# Mutating an antibody Fv against CheX

The target is chemotaxis protein CheX from Rhodobacterales.

Target sequence: MNNHFDLPERLNHQGARHLYAALLGMPPGDTTLNAGGVTFVGGLALQVLLSAAAQWRSRGFRFDCLTMSPAFTDDIARMGVDPKELREIGSHAADYSCH

Starting Fv: VH: EVQLQESGPSLVKPSQTLSLTCSVTGDSITSESWSWIRKFPGNKLEYMGYISSLGTTYYHPSLKSRISITRDTSKNQHYLQLSSVTTEDTATYYCANRGLDYWGEGTLVTVSA VL: DIVLTQSPATLSVTPGDSVSLSCRASQSIYDLLHWYQQKSHESPRLLIKYASELESGIPSRFSGSGSGTDFTLSINSVETEDFGMYFCQQNYDRPYTFGGGTKLEIK

The two are predicted to dock like this:
């Protein structure tokens, strides 16, 4: 099974609840999120994304957030998060050890 | 720095089980998913399967009846077993993380009578 | 299974030439196409991830483009260390697959 979901334009509290509900409704499988239309990312939505990435990967499924807009990457960086944490490739321990 | 090293016999007889070990240094194997890939003569690559950080497995459908990927977290190793081998299983075997951004050196396994 | 078709099978060039390698997918795989280099007696090395993102430590003469079904790896001004095999790989859907490869060789 391969899931694909377009993130809402604004990942505020309502956007985060929408995202959470969408993730809960997905059958188990590799998952791709399209972030190309995102103009804002709040803290709750970022928590949902990071939790989902960790959960999917531990269960053996790919989790990739693709097409990250400049607004998306800027917002998560302000909260201390590197975009690679939401990508399957490049999230490896070598990047951890550089800090 | 994460490093991966394959080990095991280089020659296996038909009908036997091919058994390989991947030793991981520089990270705990429970922090990642680990995969096996093989390269046949003629440069054809096949993604064989992986084991997740929780120990769940995925196997290529063509191998599902013959393949087992396991791990020993106390030794920081994961393993490939491929049963009932034929000469068509002759290949260089690689271990890697699931995302394939880190690869071992590879080990050639020849299946011959 | 998603089939990745690489062309040409062999590309003979002189150092300093610029080249393009093609990978075509049998269905849309969005940007989930990754490029690897494999030199003789070495393991594969990731060059480009997500169609166009240069992996850390890879020279800027390498670049990738495309999305959906048609993808290109470009090498601007080929250097002698670049000769070897190039593979595309998709992880959009299981089973994950590789292309048949393009051999880059000296003319």
């Amino acid at each position: 099974m391969n899931n694909h979901f377009d993130l809402p334009e604004r990942l505020n509290h309502q956007g985060a609840r929408h995202l959470y509900a969408a993730l809960l409704g997905m059958p188990p499988g590799d998952t791709t999120l399209n972030a190309g239309g995102v103009t804002f990312v709040g803290g709750l939505a970022l928590q949902v994304l990071l939790s989902a990435a960790a959960q999917w990967r531990s269960r053996g499924f790919r989790f990739d957030c693709l097409t990250m807009s400049p607004a998306f990457t800027d917002d998560i960086a302000r909260m201390g998060v590197d975009p690679k944490e939401l990508r399957e490739i490049g999230s490896h321990a070598a990047d951890y050890s550089c800090h | 720095e994460v490093q991966l090293q394959e080990s095991g016999p280089s020659l296996v007889k038909p009908s036997q089980t091919l058994s390989l070990t991947c030793s991981v240094t520089g990270d705990s194997i429970t922090s990642e998913s680990w995969s096996w890939i093989r390269k046949f003569p003629g440069n054809k690559l096949e993604y064989m399967g992986y084991i997740s950080s929780l120990g769940t497995t995925y196997y290529h459908p063509s191998l599902k009846s013959r393949i087992s990927i396991t791990r020993d977290t106390s030794k920081n190793q994961h393993y490939l077993q491929l049963s009932s081998v034929t000469t068509e299983d002759t290949a260089t075997y690689y271990c890697a993380n699931r995302g394939l951004d880190y690869w071992g050196e590879g080990t050639l396994v020849t299946v011959s009578a | 299974d998603i089939v990745l078709t690489q062309s040409p099978a062999t590309l003979s060039v002189t150092p300093g030439d610029s080249v393009s390698l093609s990978c075509r997918a049998s269905q849309s795989i969005y940007d989930l196409l990754h490029w690897y280099q494999q030199k003789s007696h070495e393991s594969p090395r990731l060059l480009i991830k997500y169609a166009s993102e240069l992996e850390s430590g890879i020279p800027s003469r390498f670049s990738g483009s495309g999305s959906g079904t048609d993808f290109t790896l470009s090498i601007n001004s080929v250097e002698t260390e670049d000769f070897g095999m190039y593979f595309c790989q998709q992880n959009y859907d299981r089973p994950y697959t590789f292309g048949g490869g393009t051999k880059l060789e000296i003319k």

All structures and outcomes here are computed predictions, plausible but untested by measurement.

## VL H34F

VL His34 (numbering runs sequentially along each chain) packs against target Ile89. Relative to the starting design, our first incumbent, H34F is predicted to make the Fv a poorer binder.

Phenylalanine still meets Ile89, but VH Arg98 loses its packing on target Phe61, and VL Asn91 on target Arg62. The larger ring may unsettle neighbouring loops.

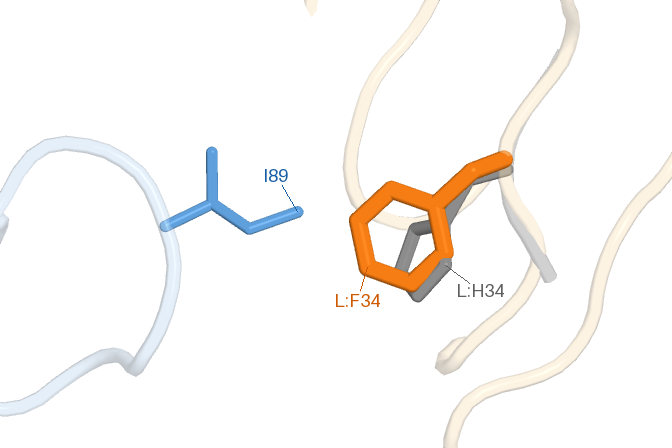
VL H34F beside target Ile89, with the old side chain gray, the new one orange and target residues blue. Here and below, any dashes link polar atoms that lie close in one sampled model; the text follows the consensus of the predictions, so the two can differ.

## VH L54D

VH Leu54 rests on target Ser58, and their backbones share a hydrogen bond. Swapping in L54D is expected to leave a far weaker binder.

The variant has no reliable pose, so its contacts cannot explain why. A short, charged side chain may be costly to shield from water here.

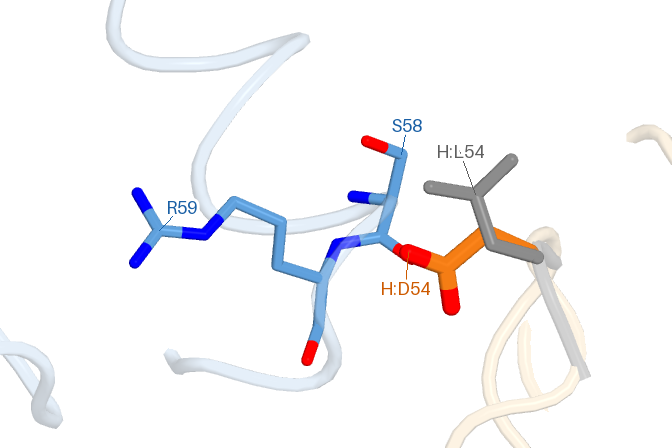
VH L54D, laid onto the incumbent's pose, near target Ser58 and Arg59.

## VH S33D/N97P and VL Y96V

VH Ser33 and Asn97 graze target Arg57 and His92, respectively, while VL Tyr96 hydrogen-bonds to target Asp30. With S33D/N97P/Y96V installed, the Fv is predicted to prove markedly inferior.

Asp33 stays peripheral and Pro97 packs on His92, but valine cannot replace the tyrosine's bond. VH Ser52 and Leu54 also lose their bonds to target Ser58. Any of the mutations could be responsible.

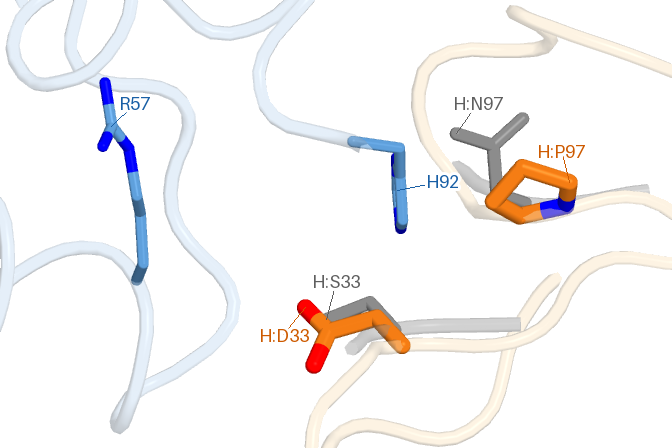
VH S33D/N97P with target Arg57 and His92.

## VH Y50Q/L54Q/T56N

VH Tyr50 packs on target Gly60 and bonds to its backbone, Leu54 lies against target Ser58, and Thr56 brushes target Arg59. Relative to the incumbent, Y50Q/L54Q/T56N makes a better binder in the prediction, and this variant becomes the incumbent.

Gln50 largely releases Gly60, Gln54 packs on Ser58 and hydrogen-bonds to it, and Asn56 stays marginal. VH Arg98 shifts from target Phe61 toward target Arg57, despite their like charges. Neutral amides plausibly suit this polar helix end, though no mutation can be credited alone.

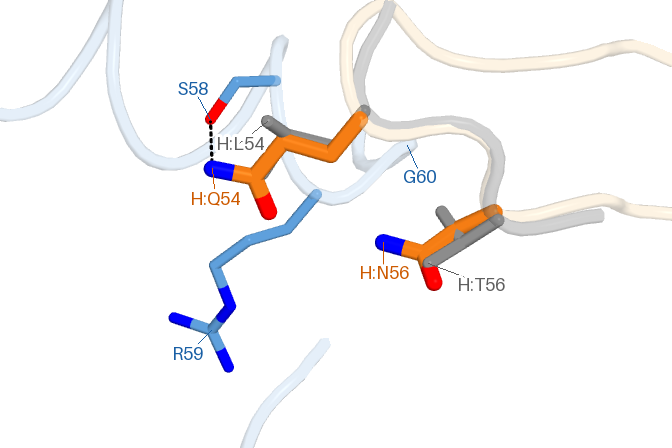
VH L54Q/T56N beside target Ser58, Arg59 and Gly60.

## VH S31Q/Q50Y

VH Ser31 has no stable target contact, and Gln50 only skims target Gly60. Swapping in S31Q/Q50Y should, by prediction, leave a weaker binder.

Gln31 finds no steady partner, while Tyr50 recovers its packing and bond at Gly60, and VH Arg98 leaves target Arg57. These contacts do not explain the decline.

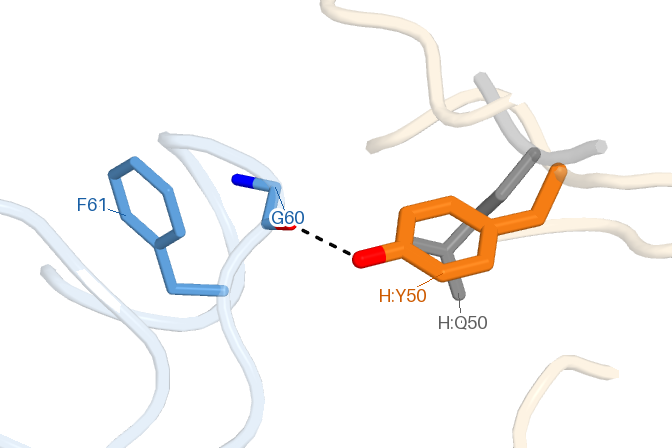
VH Q50Y near target Gly60 and Phe61.

## VL Y30F

VL Tyr30 packs against target His4. With Y30F installed, the Fv is modelled as an equivalent binder, and the incumbent stays.

Phenylalanine keeps the same packing, suggesting that the hydroxyl contributes little.

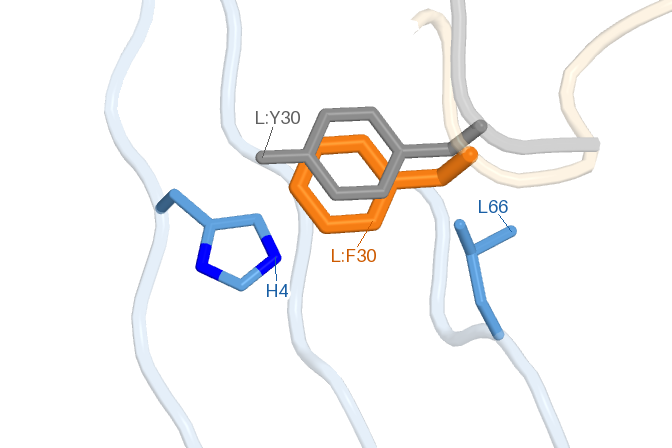
VL Y30F with target His4 and Leu66.

## VL D31S/N91D

VL Asp31 lightly touches target Leu66 and Thr67. VL Asn91 packs on target Arg62 and Ile89 and hydrogen-bonds to target Asp64 and, through its backbone, Arg62. Relative to the incumbent, D31S/N91D yields a poorer predicted binder.

The Fv docks differently, with Ser31 bonding to target Asp82 and Asp91 forming a salt bridge with target Arg87. Replacing an amide with a carboxylate beside Asp64 may repel the target from its earlier pose.

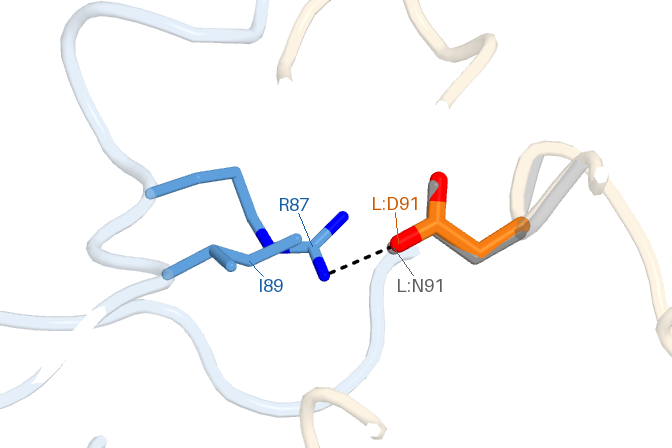
VL N91D near target Arg87 and Ile89, with the old binder laid onto the new pose.

## VH Q54F and VL Y30D

VH Gln54 bonds to and packs on target Ser58, and VL Tyr30 leans on target His4. Swapping in Q54F/Y30D is computed to leave a weaker binder.

Phe54 keeps the packing without the hydrogen bond, and Asp30 in VL hardly reaches His4. VL Leu32 and Tyr92 also lose packing on target Arg62 and Asn2, respectively. Either mutation could account for the drop.

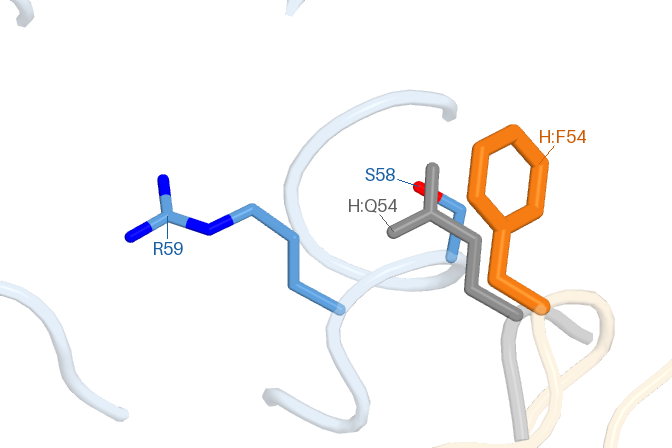
VH Q54F beside target Ser58 and Arg59.

## VH N97L and VL Y30R

VH Asn97 just reaches target His92, while VL Tyr30 packs on target His4. With N97L/Y30R installed, the Fv is expected to prove equivalent, so the incumbent remains.

Leu97 packs on target Tyr96, and Arg30 both packs on and bonds to His4, but VH Gly99 loses its backbone bond to target Gly90. Gains and losses may cancel. VL position 30 seems to need reach more than aromaticity.

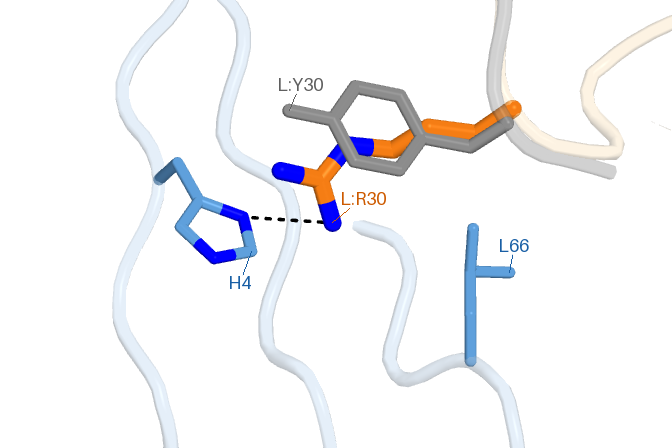
VL Y30R with target His4 and Leu66.

## VH S53D/G99E and VL L32F

VH Ser53 grazes target Ser58, VH Gly99 pairs backbones with target Gly90, and VL Leu32 packs on target Arg62, Asp64 and Leu66. Relative to the incumbent, S53D/G99E/L32F is predicted to make a poorer binder.

Asp53 packs on Ser58 and Phe32 adds target Thr32, but Glu99 forfeits the backbone bond. VH Asp101 also loses hold of target Gly90 and His92. A side chain at 99 may obstruct close approach, although the ring at 32 could also cost something.

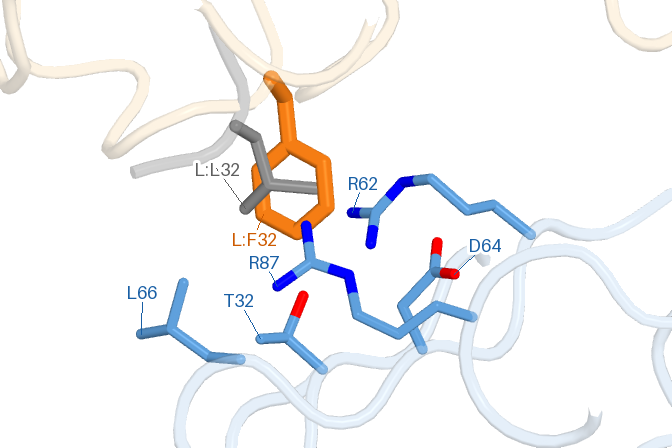
VL L32F among target Thr32, Arg62, Asp64, Leu66 and Arg87.

## VH G99N and VL D93N/Y96R

VH Gly99 bonds to the target Gly90 backbone, VL Asp93 brushes target Asn2, and VL Tyr96 bonds to target Asp30. Swapping in G99N/D93N/Y96R leaves a weaker binder in the model.

Asn99 moves to target Glu88 and Ile89, and Asn93 bonds to Asn2. Arg96 makes no lasting contact, although its charge complements Asp30. VH Asp101 again releases target Gly90 and His92, which supports the inference that glycine fits best at 99.

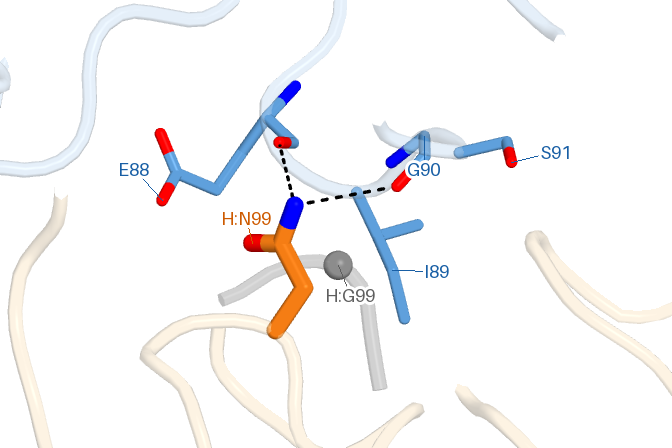
VH G99N along target Glu88, Ile89, Gly90 and Ser91.

## VH Y102R and VL R94K

VH Tyr102 packs on target His92. VL Arg94 forms a salt bridge with target Asp30 and bonds to the target Gly60 backbone. With Y102R/R94K installed, the Fv is predicted to prove equivalent, leaving the incumbent in place.

Lysine preserves both interactions, so either long, positive side chain seems adequate. Arg102 loses steady contact, suggesting that the tyrosine's packing is dispensable.

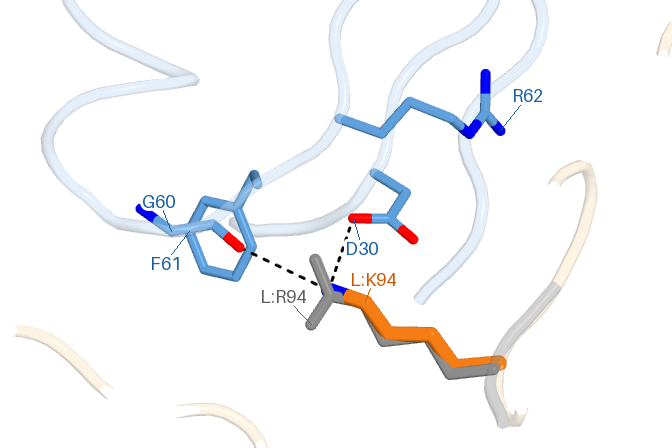
VL R94K with target Asp30, Gly60, Phe61 and Arg62.

## VH Y102H and VL N91V

VH Tyr102 rests on target His92, and VL Asn91 links target Arg62, Asp64 and Ile89. Relative to the incumbent, Y102H/N91V is computed to make a much poorer binder.

His102 has no stable partner, and Val91 retains Arg62 but loses Asp64 and Ile89. VH Gly99 and Asp101 lose their bonds to target Gly90 and His92. Since losing the contact at 102 was tolerated before, the missing amide at 91 is the likelier cause.

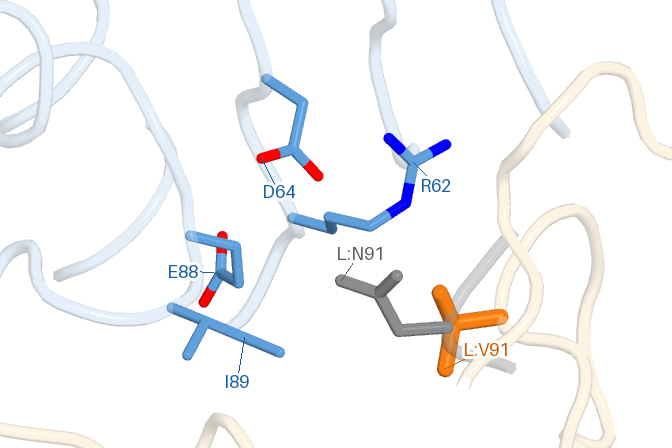
VL N91V among target Arg62, Asp64, Glu88 and Ile89.

## VL Y92G

VL Tyr92 packs on target Asn2, and its backbone bonds to Asn2 and target Arg62. Swapping in Y92G is expected to leave a stronger binder, which becomes the incumbent.

Glycine only skims those residues, so contacts do not explain the gain. Removing the ring may relieve crowding or let the loop relax.

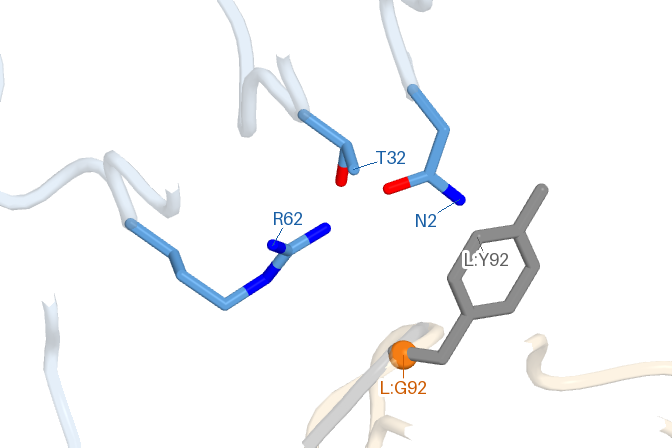
VL Y92G near target Asn2, Thr32 and Arg62.

## VH Y102I and VL D31E

In this incumbent, VH Tyr102 merely grazes target Ala93, and VL Asp31 brushes target Leu66 and Thr67. With Y102I/D31E installed, the Fv is predicted to prove superior, and both mutations carry forward.

Ile102 packs on target His92. Glu31 packs on Leu66 and bonds to the side chain and backbone of Thr67, probably because it reaches farther than aspartate. VL Gly92 also gains a backbone bond to target Asn2. The mutations' shares cannot be separated.

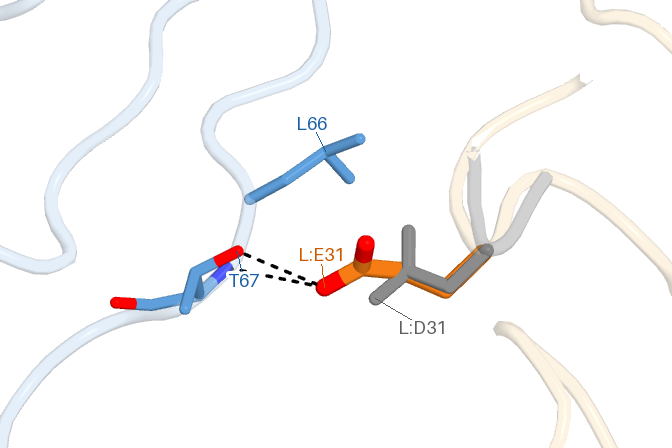
VL D31E beside target Leu66 and Thr67.

## VL L32Y

VL Leu32 packs on target Asp64 and Leu66. Relative to the incumbent, L32Y is modelled as making a poorer binder.

Tyrosine adds packing and hydrogen bonds with target Thr32 and Arg62. However, VL Glu31, VH Gln54 and VH Asn56 lose bonds to the backbones of target Thr67, Ser58 and Arg59, respectively. As with phenylalanine, a bulky ring here may push the partners out of register.

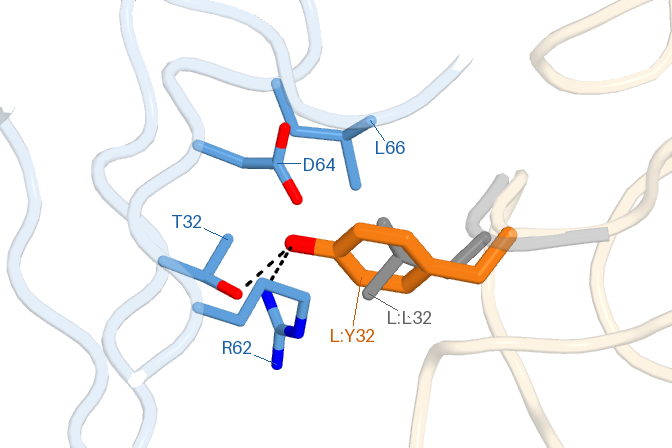
VL L32Y among target Thr32, Arg62, Asp64 and Leu66.

## What CheX wants from a binder

The best design carries VH Y50Q/L54Q/T56N/Y102I and VL D31E/Y92G. It has a confidently modelled interface and is predicted to bind far better than the start.

Final Fv: VH: EVQLQESGPSLVKPSQTLSLTCSVTGDSITSESWSWIRKFPGNKLEYMGQISSQGNTYYHPSLKSRISITRDTSKNQHYLQLSSVTTEDTATYYCANRGLDIWGEGTLVTVSA VL: DIVLTQSPATLSVTPGDSVSLSCRASQSIYELLHWYQQKSHESPRLLIKYASELESGIPSRFSGSGSGTDFTLSINSVETEDFGMYFCQQNGDRPYTFGGGTKLEIK

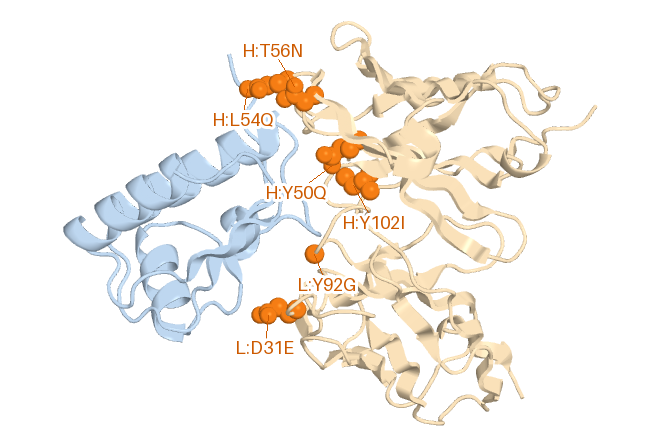
The final complex, with the target pale blue, the binder pale orange and side chains that differ from the start as orange spheres.

The predictions favor close cover of the target's Arg87–His92 loop. VL His34, Leu46, Lys49 and Tyr50 and VH Leu100 surround its Ile89, while VL Glu53 and VH Arg98 pair with its Arg87 and Glu88. Glycine at VH 99, with Asp101, follows its backbone, and isoleucine at VH 102 suits its His92.

On the target's strands, the predictions favor asparagine at VL 91 against Arg62, leucine at VL 32 against Asp64 and Leu66, and glycine at VL 92. Glutamate at VL 31 reaches target Thr67, and a large side chain at VL 30 covers target His4. Target Asp30 is served by arginine or lysine at VL 94 and tyrosine at VL 96. Around target Ser58 and Arg59, the favored side chains are neutral amides at VH 54 and 56, alongside Gln50.

The clearest things to avoid, by prediction, are aspartate at VH 54, phenylalanine at VL 34 and tyrosine at VL 32. Replacing VH Gly99, VL Asn91 or VL Tyr96 also looks unfavorable, though that evidence comes only from combined mutations.